# Replacements in an antibody Fv against a Sphingomonadaceae monooxygenase

A helix glutamate, contacted by both antibody chains, was the most distinctive residue of this site on an antibiotic biosynthesis monooxygenase from Sphingomonadaceae. All structures and binding effects were computed from a model of the interface, and none was measured.

Target sequence: MIVVTGSFRLPVENIAQARAAMERVITASREEPGCLAYSYSEDVLDPGLFIVSEMWVNGDVLAQHFQMPHMEAWKQEREAFGMTDRSVTMHAVKHSTDL

Starting Fv: VH: QVQLVESGGVVVQPGGSLRLSCAASGFTIYKHYMHWVRQAPGKGLEWVSLIRKGTTITHYSDSVKGRFTISRDNSKNSLYLQMNSLRTEDTALYYCAKGPEDEDDEKDVDAWGQGTLVTVSS VL: QSVLTQPPSASGTPGQRVTISCSGSSANIENLAVNWYQHLPGTAPKLLIYSNNKRPSGVPDRFSGSKSGTSASLAISGLQSEDEADYYCAALGRGNGRVFGGGTKLTVL

Numbering is sequential along each chain, and residues without a VH or VL label belong to the target. The glutamate, E31, preceded a loop spanning E32 to C35 and a strand beginning at L36. Each round was built on, and compared with, the best design so far, called the reference.

## Round 1: VL L32G and VL N96R

VL L32 packed against P33 and V61, and VL N96 hydrogen-bonded to the G34 and C35 backbone. The pair was predicted to be very damaging. No reliable binding mode emerged, perhaps because glycine removed nonpolar packing or arginine crowded the loop.

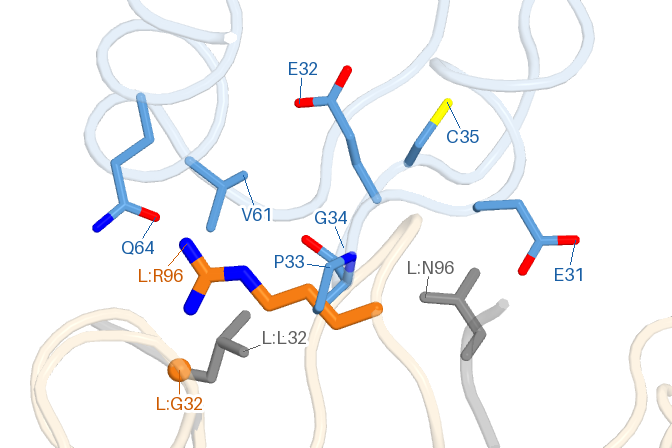
VL N96R and VL L32G overlaid on the reference pose near P33, G34, C35 and V61, with old side chains gray, new ones orange and target residues blue. In every panel, a dashed line is a polar contact in that particular model; a bond that most other predictions lack is treated as absent in the text.

## Round 2: VH K107D and VL R98Y

Neither original residue, both in third CDRs, had a stable target contact. Even so, replacing them was predicted to be severely damaging. The model could not place the Fv with confidence, which the contacts did not explain.

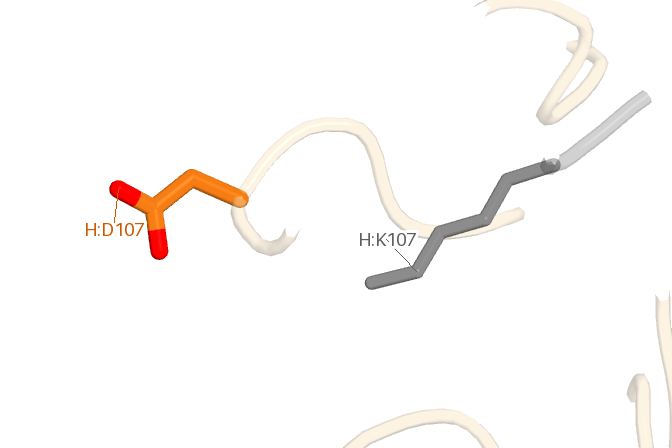
VH K107D overlaid on the reference pose, with no target residue near enough to draw.

## Round 3: VH H59Y and VL N96S

VH H59 lay against R30 and E31 and hydrogen-bonded to the latter, while VL N96 bonded to the loop backbone. The predicted effect was highly damaging. The pose became uncertain; tyrosine may have been too long to reproduce the histidine's bond.

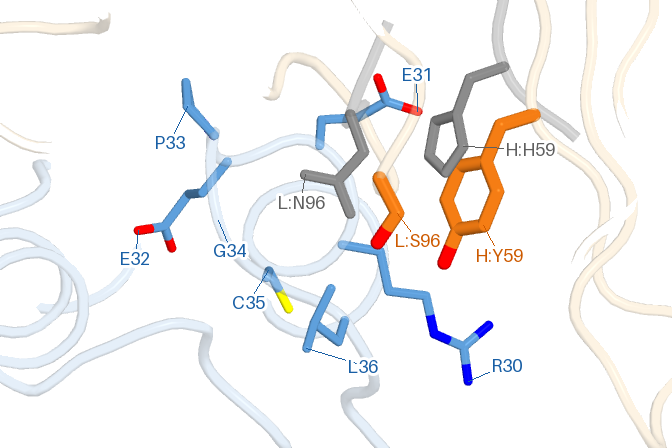
VL N96S and VH H59Y beside target residues R30 to L36.

## Round 4: VH D105L and VL N96M

VH D105 made no lasting contact, whereas VL N96 engaged G34 and C35. This combination was predicted to be strongly damaging. No dependable complex formed, possibly because methionine lacks a polar group suited to the target backbone.

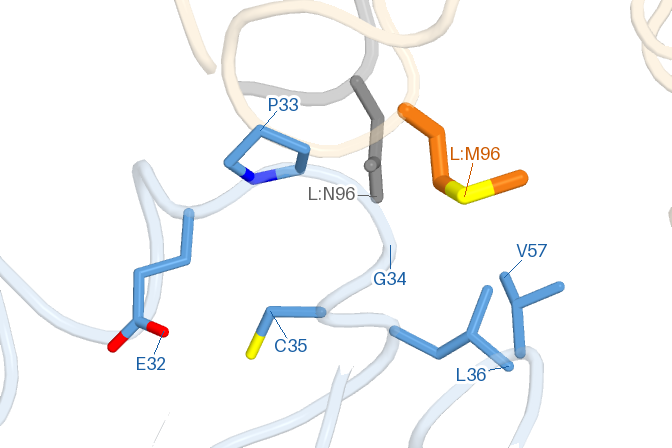
VL N96M beside target residues E32 to L36 and V57.

## Round 5: VL G93L and VL G95H

In CDR-L3, VL G93 grazed E31 and P33, and VL G95 shared a backbone-to-backbone hydrogen bond with E31. Adding side chains was predicted to be very damaging. The placement was unreliable, suggesting a need for glycine's small size or flexibility.

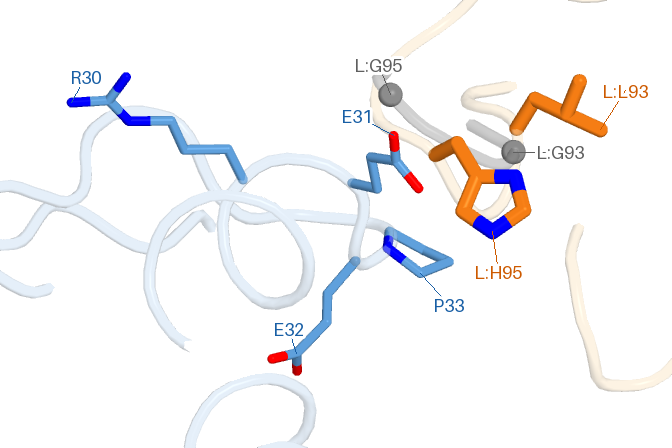
VL G95H and VL G93L near R30, E31, E32 and P33.

## Round 6: VH K31Y and VL G95V

VH K31 had no consistent partner, and VL G95 held the backbone bond to E31. The prediction was severely damaging. Again no pose was convincing; branched valine may have hindered the close approach of the backbones.

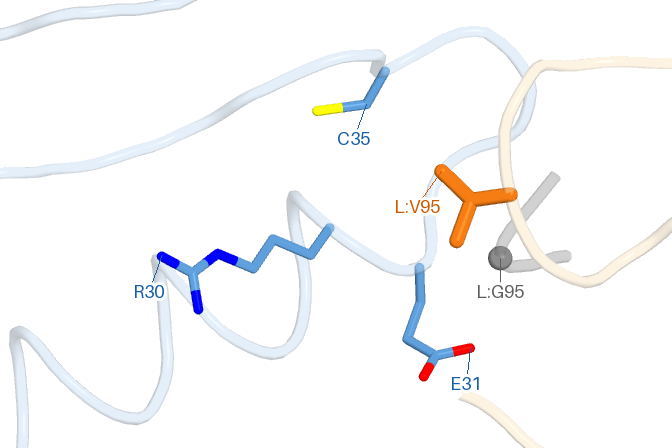
VL G95V overlaid on the reference pose near R30, E31 and C35.

## Round 7: VH Y33W and VH E103Q

VH Y33 hydrogen-bonded to the L36 backbone, and VH E103 brushed M1, L36 and M55. These replacements were predicted to be advantageous, and both entered the reference. Tryptophan packed against L36, while glutamine lightly touched L36 and M55. A broader ring and one less charge plausibly suited this nonpolar patch.

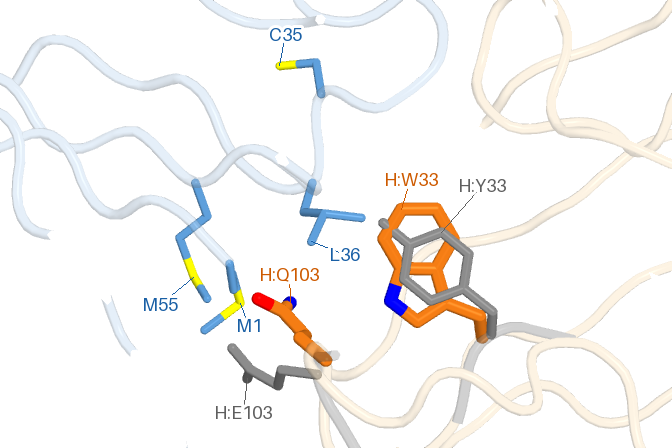
VH E103Q and VH Y33W with M1, C35, L36 and M55.

## Round 8: VH W33Y and VH K107D

VH W33 rested on L36, and VH K107 had no regular contact. The pair was predicted to be damaging. Tyrosine only grazed L36 and aspartate found no partner, although VH E106 gained packing against V57. This was consistent with a preference for tryptophan, but VH K107D could also have contributed.

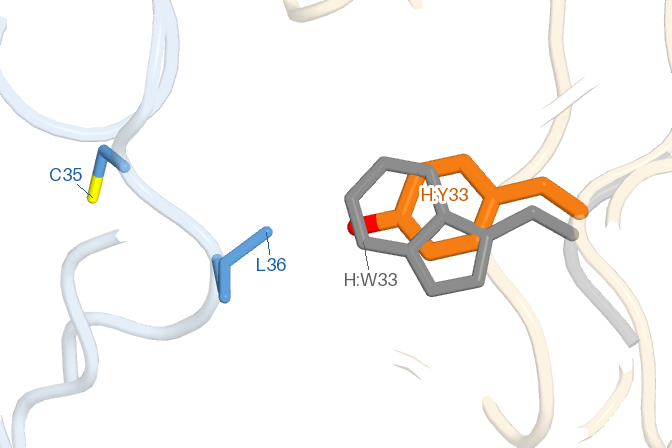
VH W33Y beside C35 and L36.

## Round 9: VH I57S and VH D102R

VH I57 leaned on R30, and VH D102 just reached S96. Changing both was predicted to be highly damaging. Serine kept little contact with R30, arginine only skimmed S96, and VL packing against D60 and V61 was lost. Serine was probably too small to cover the side chain of R30.

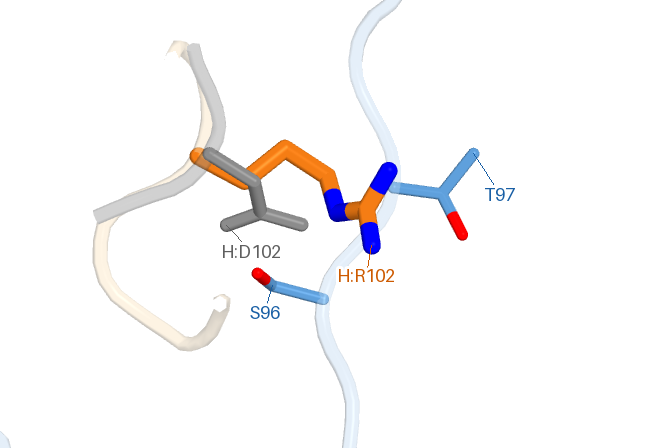
VH D102R near S96 and T97.

## Round 10: VH D104E and VL R94L

VH D104 grazed S96, while VL R94 packed against E31 and formed a salt bridge with it. The result was predicted to be damaging. Glutamate had no stable contact, leucine merely brushed E31 and P33, and VL N31 stopped packing against D60. Losing the charge pair was a likely cause.

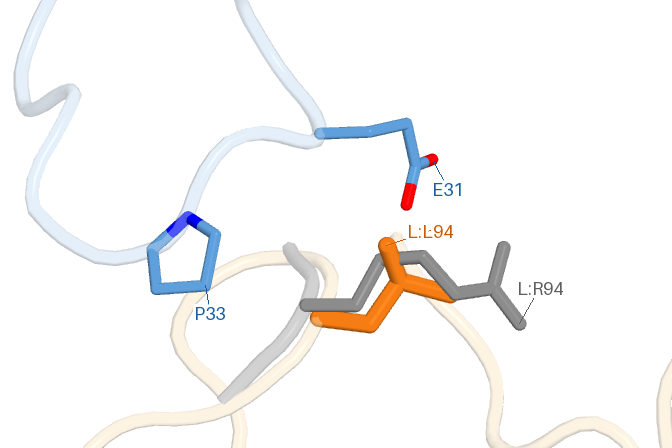
VL R94L near E31 and P33.

## Round 11: VH Q103L and VL R94E

VH Q103 lightly touched L36 and M55, and VL R94 paired with E31. Together the replacements were predicted to be damaging. Leucine packed against M55, and VL G95 and VL N96 added hydrogen bonds to E31 and the E32 backbone, respectively. The new glutamate, however, sat near E31, and repulsion may have outweighed those gains.

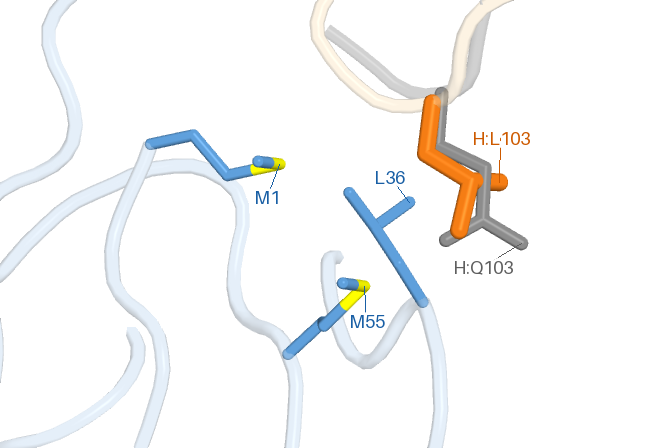
VH Q103L with M1, L36 and M55.

## Round 12: VH R52K and VL R94T

VH R52 hydrogen-bonded to the backbone of R30, C35 and L36, and VL R94 supplied the salt bridge. Exchanging both arginines was predicted to be very damaging. Lysine retained only the L36 bond, and threonine packed against E31 without pairing charges. A lone amino group apparently could not span the backbone as a guanidinium did.

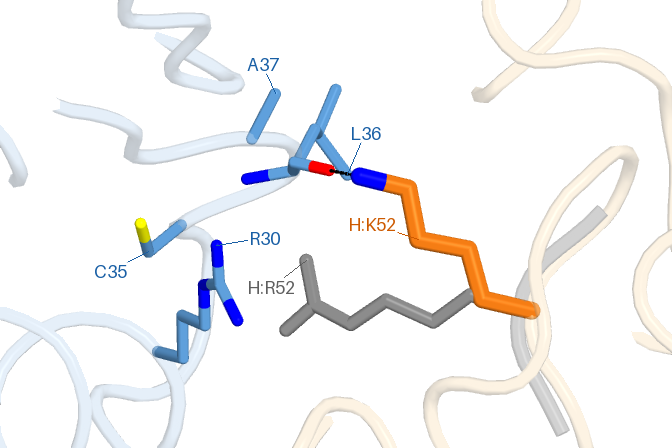
VH R52K with R30, C35, L36 and A37.

## Round 13: VH D104F and VL L92Y

The old contacts were faint: VH D104 with S96, and VL L92 with P33, G34 and V57. The two aromatics were predicted to be damaging. Phenylalanine packed against M1 and S96, and tyrosine grazed P33 and V57. VL L32 gained packing with P33, while VL N31 lost it with D60. These mixed changes gave no clear explanation.

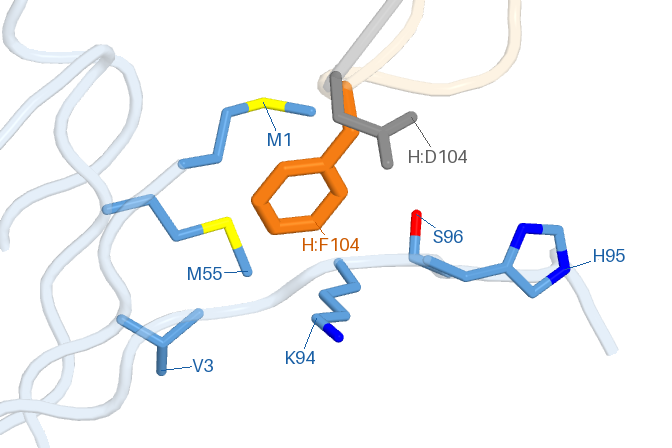
VH D104F among M1, M55, K94, H95 and S96.

## Round 14: VH D102W and VL N31Y

VH D102 skimmed S96, while VL N31 packed against D60 and hydrogen-bonded through its backbone to N58. The prediction was advantageous, so both replacements were carried forward. Tryptophan lay against S96 and D98; tyrosine kept the old contacts and reached Q64. VL L32 traded packing with V61 for P33. Either ring may have helped by covering more surface.

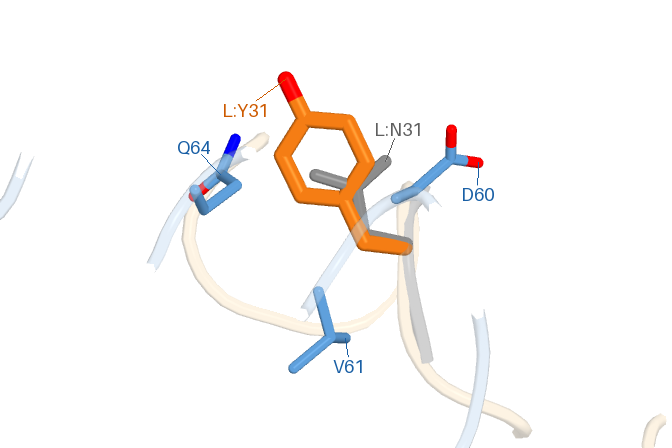
VL N31Y beside D60, V61 and Q64.

## Round 15: VH G99H, VH E101Q and VL N96S

VH G99 had no stable contact, VH E101 sat near the like-charged D98, and VL N96 bonded to the G34 and C35 backbone. The three were predicted to be advantageous and joined the reference. Histidine found no partner, glutamine hydrogen-bonded to D98, and serine preserved both loop bonds. VH K53 gained a salt bridge with D98, VH W102 packed against L36, and VH Q103 bonded to the S96 backbone.

Relief of repulsion at D98 was a plausible reason. Serine's presence here also cast suspicion on VH H59Y in round 3, although the backgrounds differed.

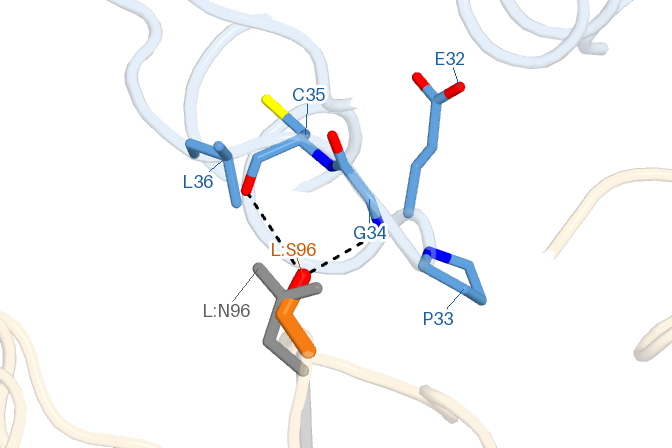
VL N96S beside target residues E32 to L36.

## Round 16: VH W102A, VL G93N and VL R94Y

VH W102 now packed against L36 and V57, VL G93 brushed E31 and P33, and VL R94 paired with E31. This set was predicted to be severely damaging. No trustworthy pose remained, perhaps because a large nonpolar contact and a salt bridge were removed together.

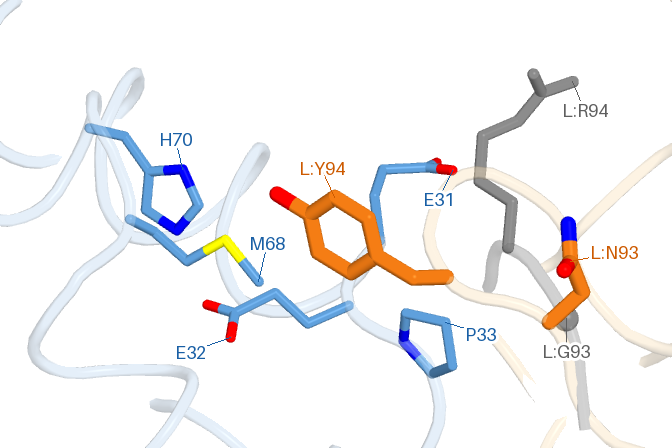
VL R94Y and VL G93N overlaid on the reference pose near E31, E32 and P33.

## Round 17: VH W102F and VL G95E

VH W102 covered L36 and V57, and VL G95 bonded to the E31 backbone. The predicted outcome was strongly damaging. Phenylalanine kept that packing and added M1. Glutamate retained the backbone bond but packed against E31, bringing like charges together. Hydrogen bonds from VH H59, VH Q101 and VH Q103 disappeared, so repulsion may have shifted the interface.

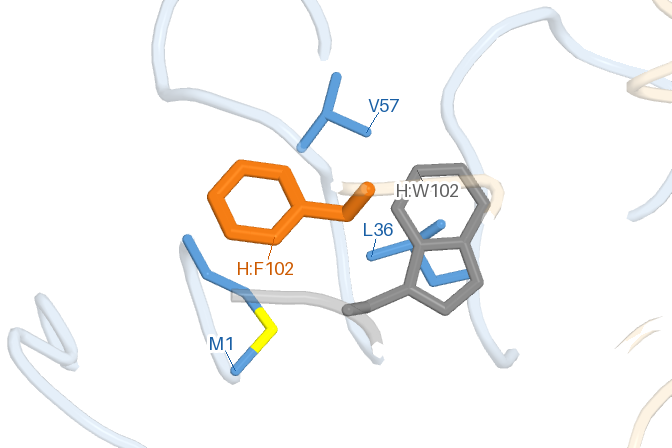
VH W102F with M1, L36 and V57.

## What the predictions favor

The round 15 design was best overall, with a confidently modelled interface and a large predicted advantage over the start. It carried Y33W, G99H, E101Q, D102W and E103Q in VH, and N31Y and N96S in VL.

Final Fv: VH: QVQLVESGGVVVQPGGSLRLSCAASGFTIYKHWMHWVRQAPGKGLEWVSLIRKGTTITHYSDSVKGRFTISRDNSKNSLYLQMNSLRTEDTALYYCAKHPQWQDDEKDVDAWGQGTLVTVSS VL: QSVLTQPPSASGTPGQRVTISCSGSSANIEYLAVNWYQHLPGTAPKLLIYSNNKRPSGVPDRFSGSKSGTSASLAISGLQSEDEADYYCAALGRGSGRVFGGGTKLTVL

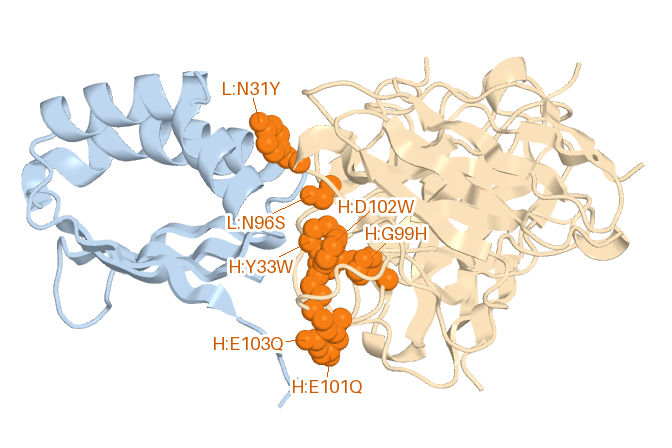
The final complex, with the target pale blue, the Fv pale orange and side chains that differ from the start as orange spheres.

No replacement was tested alone, so individual preferences remained inferences. Around R30 and E31, the predictions favored arginine at VL 94 for the salt bridge, histidine at VH 59 for a hydrogen bond, isoleucine at VH 57 for packing and glycine at VL 95 for a close backbone approach. The target backbone through L36 suited arginine at VH 52 and a small polar residue at VL 96.

Tryptophans at VH 33 and VH 102 covered L36, with the latter reaching V57. Leucine at VL 32 met P33 and V61, and tyrosine at VL 31 met D60 and Q64. Toward the C terminus, the favored design offered VH K53 and VH Q101 to D98, VH Q103 to S96, and VH D104 to K94 and the nearby M1.

The predictions argued against acidic side chains near E31 or D98, bulk at VL 93 or VL 95, and shortening the residues that carried the interface. Even positions without target contacts were not reliably safe to replace.